# Designing a minibinder for an Smr domain-containing protein from a Chitinophagaceae bacterium

Target sequence: MMLYKAEEARDKMEAPLHVVDLHIEKLCYNYRGLSNAEIILLQLDTFEKYFHLAWVHHLGTLTVIHGVGKGTLKSEIHRWLKDRPEVRSFENRYHPLYGNGATVIQFAL

Starting binder sequence: GKSEEEIFEEKYAPIVEEAEKKRKKIKKILKKGNSFKNRLKLRKLKKEFDKFIQEAMKEYPERVVLSLYKLYLNLN

Backbone model:
Amino acid sequence: MMLYKAEEARDKMEAPLHVVDLHIEKLCYNYRGLSNAEIILLQLDTFEKYFHLAWVHHLGTLTVIHGVGKGTLKSEIHRWLKDRPEVRSFENRYHPLYGNGATVIQFAL
Amino acid sequence: GKSEEEIFEEKYAPIVEEAEKKRKKIKKILKKGNSFKNRLKLRKLKKEFDKFIQEAMKEYPERVVLSLYKLYLNLN
């Protein structure tokens, strides 16, 4: 079992993103065969992945593009964020391209 | 005697081994295919793993926590 030094562990991880776009066409080429439930699970899994990457890499903030639609994805993300000790605050924010379809997360660390 | 690195690794080997068991459970489900039922099970197991790491963050050094998140994120 290998324990990495902190710097080495970060170097071996996938690179983080400051902005993650969760629109399904950005996540899956052949998304037409997916149900709505399958789409939201993929979006939530992707969100959680980049949340953890942003936190472990000490980015300070993460912007998540979830869209405006029915608000289901936004609501799930906000519910998930409320229980996280890593999160100082988050807010739905106007984005020049996506309107109110973005959430900005400020990490506590 | 043993190096500081060897002592550190031995002290924290048990929590890393527990994390490896959680990762192996996830890998077994990944091999079964992409059914919706399997994806729900994967999500449940990932949530349990995430909670395990959150608890470790309260007591364990950052280096250990990052090793656990590496296993969680499948980044090796």

All structures and outcomes here are computed by a structure prediction model rather than measured, and real binding may differ.

## Q54W

Gln54, in the binder's second helix, rests against the target's Arg84. Changing it to tryptophan makes the modelled interface deteriorate. The indole lies on target Pro85 and Glu86 instead, and may be too bulky to settle where glutamine did. Contacts also shift along the binder's third helix, but the starting design remains the parent, the best design so far and the basis of the next mutant.

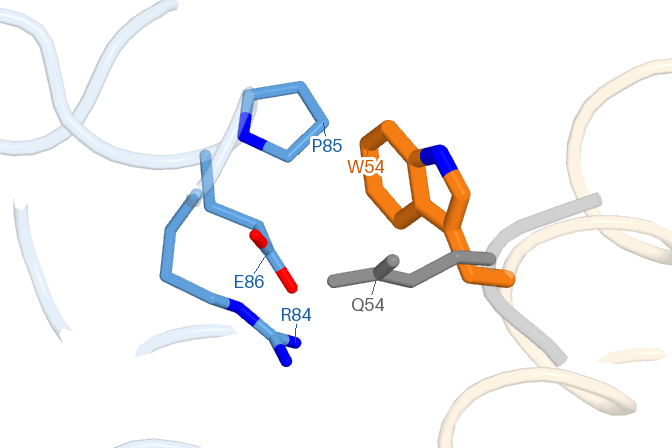
Q54W beside target Arg84, Pro85 and Glu86, with the old side chain gray, the new one orange and target residues blue. Only one of the repeated predictions is pictured each time, with dashes for its possible hydrogen bonds; some don't hold up in repeat predictions, and the text doesn't count them.

## R43Q

Arg43, also in the second helix, packs against target Leu44 and forms salt bridges with Asp45 and Glu48. With glutamine here, the modelled interface deteriorates. The shorter, neutral side chain touches only target Leu41. Binder Lys46 picks up Asp45, but this apparently cannot make up for the lost reach to Leu44 and Glu48.

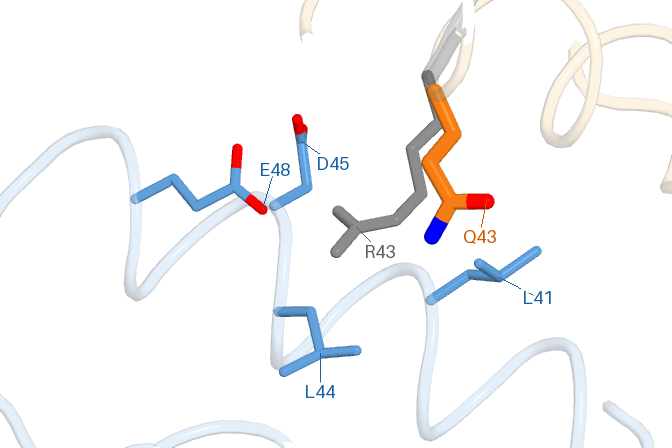
R43Q with target Leu41, Leu44, Asp45 and Glu48.

## F36L

Near the start of the second helix, Phe36 covers target Ala37, Glu38 and Leu41. Substituting leucine leaves the modelled interface about the same. Leucine only grazes Glu38 and Leu41, suggesting that the ring's fuller coverage is dispensable. With no gain, the parent keeps phenylalanine.

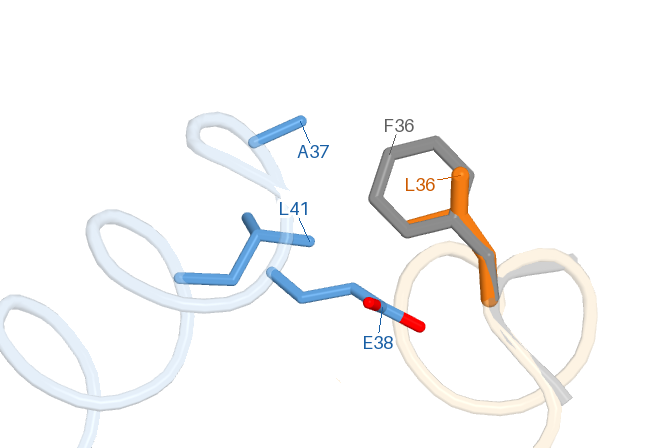
F36L with target Ala37, Glu38 and Leu41.

## D50E

Binder Asp50, midway along the second helix, hydrogen-bonds to target His52 and pairs with Arg84. When it is lengthened to glutamate, the modelled interface deteriorates. Both interactions survive, but the carboxylate now lies near target Glu86, and binder Gln54 and Met57 lose contacts. Repulsion between the acids is a plausible cause.

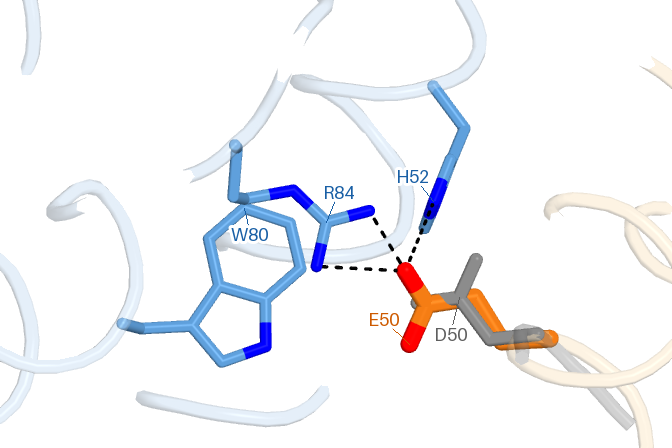
D50E with target His52, Trp80 and Arg84.

## R39M

Arg39, a turn beyond Phe36, lies against target Glu38 and forms a salt bridge with it. Methionine takes its place, and the modelled interface improves. Met39 still packs on Glu38 and adds target Leu41, although the salt bridge and a few distant contacts disappear. Covering a leucine with a flexible nonpolar chain is probably worth more than an ion pair that must compete with water. This mutant becomes the parent.

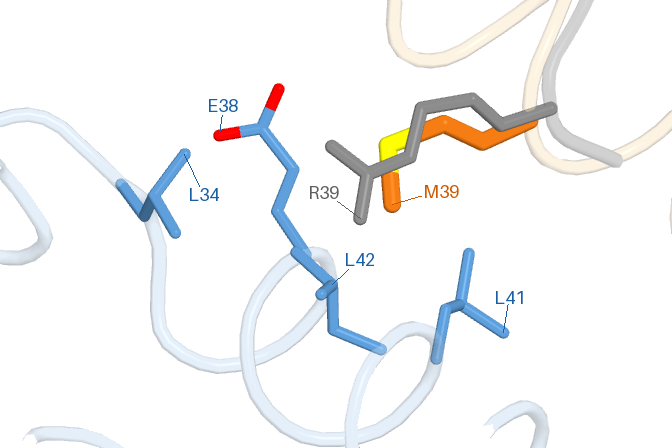
R39M with target Leu34, Glu38, Leu41 and Leu42.

## K24E

Lys24, in the binder's first helix, has no lasting contact with the target. Reversing its charge with glutamate makes no appreciable difference to the modelled interface. Glu24 makes no steady contact either, which likely explains the indifference, and the change is not kept.

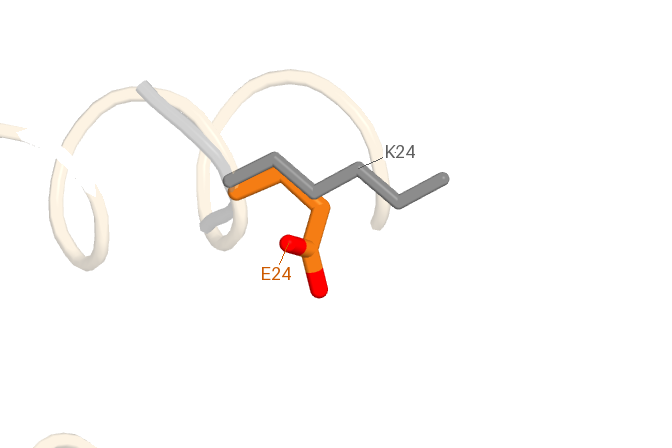
K24E, with no target residue near enough to be drawn.

## L73Y

Leu73, near the end of the binder's third helix, sits against target Lys49 and Leu53. The modelled interface deteriorates sharply in the tyrosine mutant. Tyr73 touches the same two residues, so the contacts alone do not explain the loss. The site may suit a compact aliphatic group better than a long ring with a polar tip.

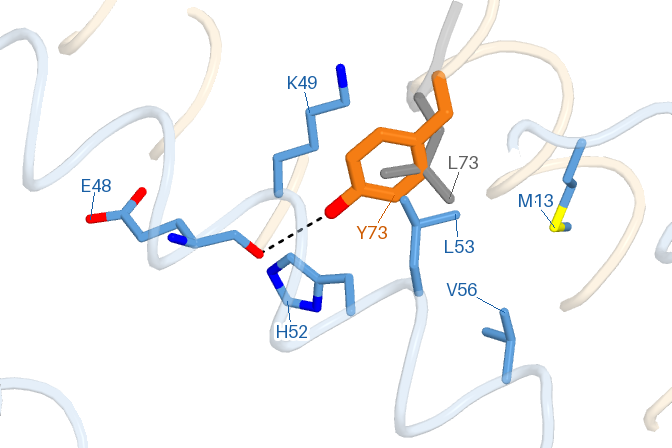
L73Y with target Met13, Glu48, Lys49, His52, Leu53 and Val56.

## F36Y

This change adds a hydroxyl to binder Phe36, the ring lying over target Ala37, Glu38 and Leu41. The modelled interface is essentially unchanged. Tyrosine retains all three contacts, and its hydroxyl seems to be tolerated without contributing anything. Phenylalanine stays.

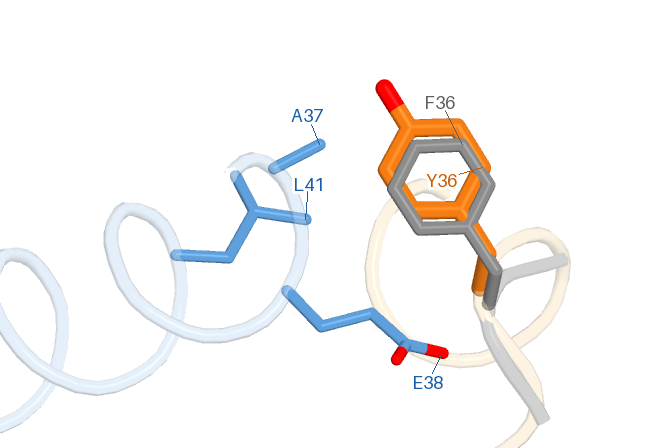
F36Y with target Ala37, Glu38 and Leu41.

## F36E

Glutamate now replaces the same ring, putting a charge by target Ala37, Glu38 and Leu41. Here the modelled interface deteriorates. Glu36 touches Glu38 and makes a backbone hydrogen bond with it, but leaves Ala37 and Leu41. Since leucine was tolerated despite sparse contact, the likelier problem is placing an acid beside a nonpolar patch and another acid.

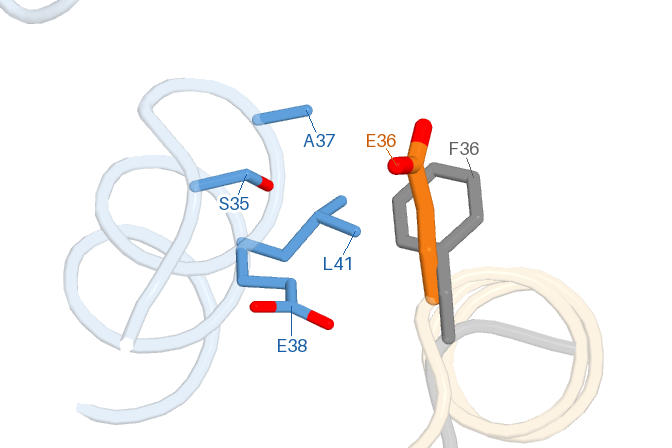
F36E with target Ser35, Ala37, Glu38 and Leu41.

## R63V

Early in the third helix, binder Arg63 hydrogen-bonds to the backbone of target Leu3 and Tyr4. It also packs on Tyr4 and Lys5, close to the lysine's like charge. With valine, the modelled interface holds roughly steady. Val63 rests on Lys5 and Ala6, and binder Leu66 gains target Arg10, while the first helix loses contacts with target Met1 and Leu3. New packing and relief from repulsion may offset these losses and the missing hydrogen bonds. The parent retains arginine.

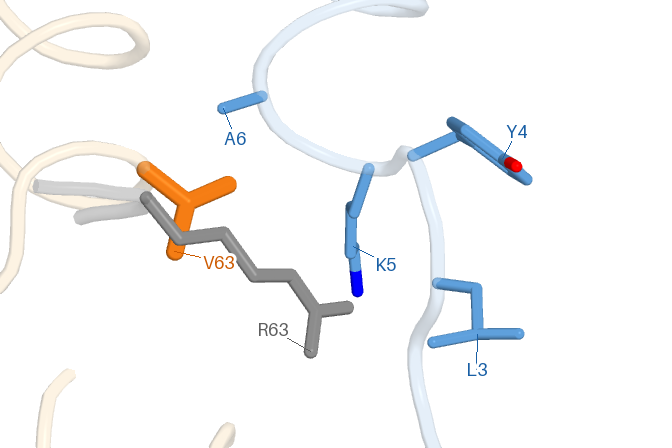
R63V with target Leu3, Tyr4, Lys5 and Ala6.

## M39A

The parent's Met39 spans target Glu38 and Leu41. Trimming it to alanine causes the modelled interface to deteriorate. The remaining methyl group scarcely reaches Leu41. This supports the idea that methionine helps through its own packing, beyond simply removing arginine's charge.

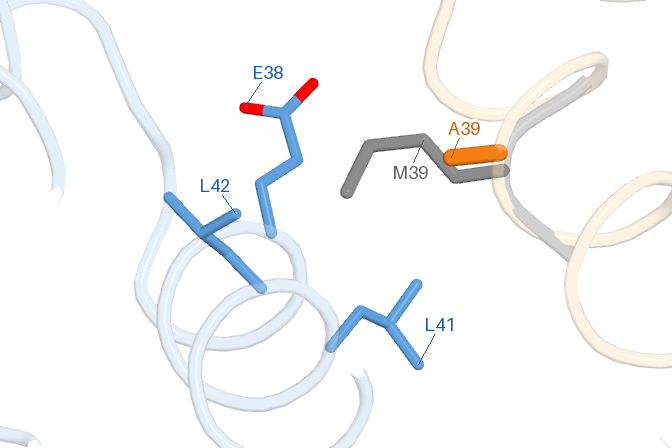
M39A with target Glu38, Leu41 and Leu42.

## R63F

Binder Arg63, which lies along target Tyr4 and Lys5 and bonds to the backbone of Leu3 and Tyr4, is changed to phenylalanine. The modelled interface deteriorates. The ring only brushes Tyr4 and Ala6. Like valine it gives up the hydrogen bonds, but it appears to supply too little packing in return.

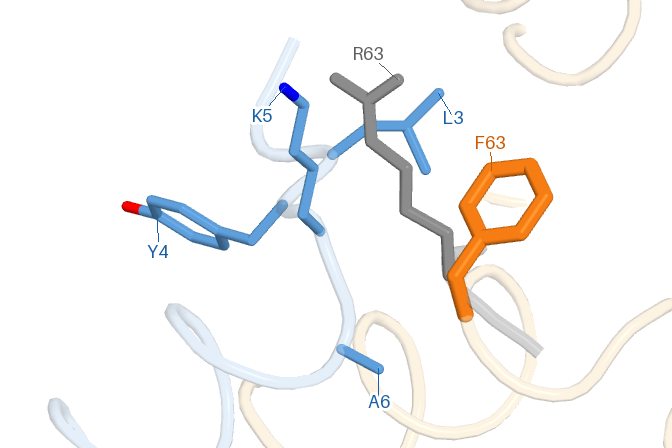
R63F with target Leu3, Tyr4, Lys5 and Ala6.

## D50E in the R39M parent

In the current parent, binder Asp50 forms a salt bridge with target Arg84. Glutamate is tried in this background, and once more the modelled interface deteriorates. Glu50 keeps the bridge and both packs on and hydrogen-bonds to target His52, yet it approaches target Glu48 and Glu86. The extra methylene seems to carry the charge too close to other acids, outweighing the added contact.

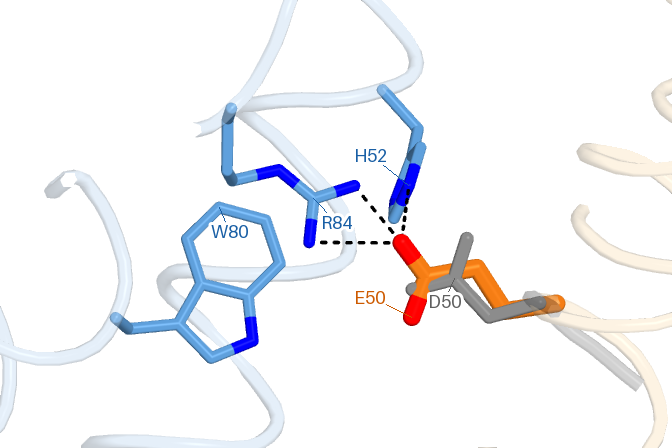
D50E in the R39M parent, with target His52, Trp80 and Arg84.

## L73E

Glutamate is substituted for binder Leu73, whose neighbours are target Lys49 and Leu53. A large deterioration of the modelled interface follows. Glu73 forms no salt bridge with Lys49 and leaves both partners for target Met13 and Glu14, bonding to the backbone of Glu14 while lying near its negative charge. Together with the tyrosine mutant, this suggests that the site needs both leucine's size and its nonpolar character.

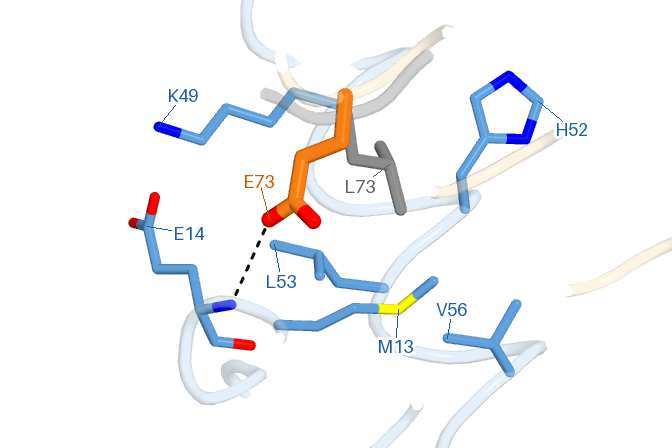
L73E with target Met13, Glu14, Lys49, His52, Leu53 and Val56.

## L40Y

Leu40, in the binder's second helix, packs against target Leu41. On changing it to tyrosine, the modelled interface deteriorates. Tyr40 finds no stable partner on the target. The ring probably cannot adopt an orientation that reproduces the contact between the two leucines, so Leu40 stays.

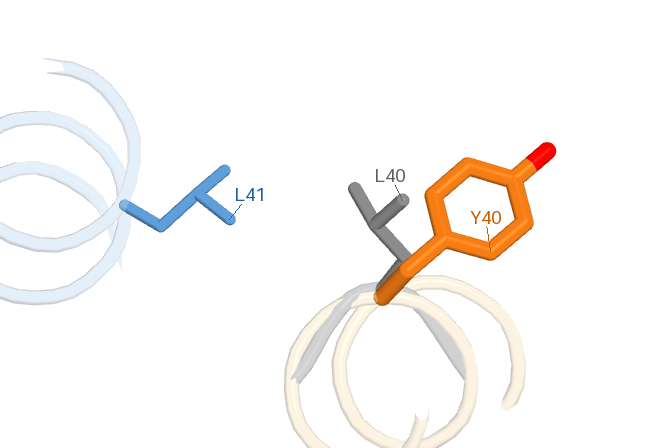
L40Y with target Leu41.

## K70V

Lys70, in the binder's third helix, leans on target Tyr4 and Lys12. The modelled interface improves when it becomes valine. Val70 keeps both contacts and adds target Ala9 and Met13, while binder Asn74 gains a hydrogen bond to the backbone of Lys12. A short, branched side chain likely nestles better in this largely nonpolar site, and it removes a positive charge from beside a target lysine. R39M+K70V is the new parent.

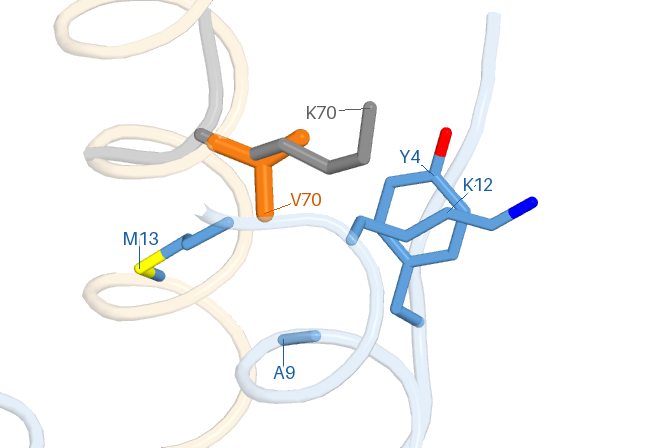
K70V with target Tyr4, Ala9, Lys12 and Met13.

## R43Y

In this parent, binder Arg43 packs on target Leu44 and pairs with Glu48. Tyrosine leaves the modelled interface much as it was. Its ring lies against Leu41, Leu44 and Glu48, and a hydrogen bond to Glu48 replaces the salt bridge. Unlike glutamine, tyrosine reaches both of arginine's partners, so length and a hydrogen-bond donor may matter more than charge. The change is not carried forward.

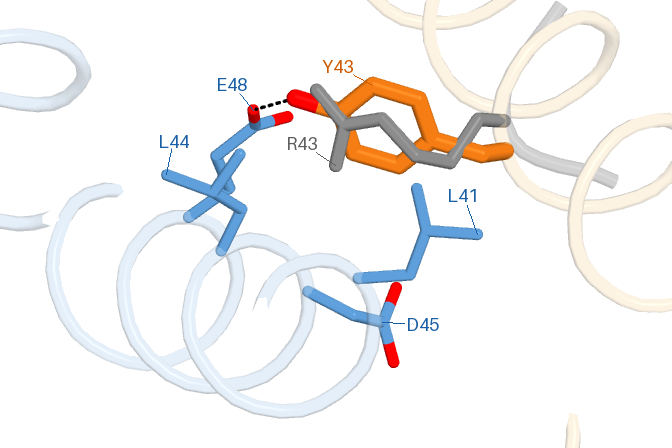
R43Y with target Leu41, Leu44, Asp45 and Glu48.

## The final design

The best design is R39M+K70V. Its modelled interface is confidently predicted and greatly improved over that of the starting binder.

Final binder sequence: GKSEEEIFEEKYAPIVEEAEKKRKKIKKILKKGNSFKNMLKLRKLKKEFDKFIQEAMKEYPERVVLSLYVLYLNLN

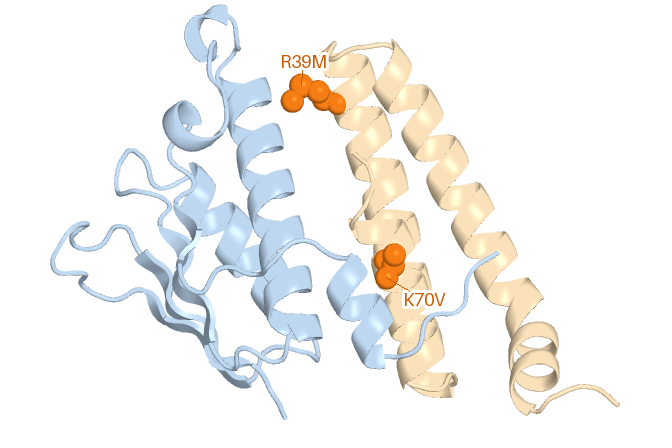
The final complex, with the target pale blue, the binder pale orange and the changed side chains, Met39 and Val70, as orange spheres.

## What this target wants from a binder

The predictions favor well-fitted nonpolar side chains in two regions. On the binder's third helix, leucine at 73 meets target His52 and Leu53 in the final model, and valine at 70 sits among target Tyr4, Ala9, Lys12 and Met13. On the second helix, methionine at 39 and leucine at 40 gather around target Leu41, joined by phenylalanine, tyrosine or leucine at 36.

Between these regions, the models prefer a short acid at binder position 50, facing target His52 and Arg84, and a long donor such as arginine or tyrosine at 43, reaching target Leu44 and Glu48. Position 63 accepts arginine or valine against the target's N-terminal segment. Binder Phe8, Leu66 and Tyr69 also make contacts, but their preferences are untested.

The predictions disfavor glutamate at binder positions 36, 50 and 73, where it lies near target acids, and the shorter alanine at 39 or glutamine at 43. They also argue against the aromatic rings tried at 40, 54, 63 and 73, with position 73 the least forgiving.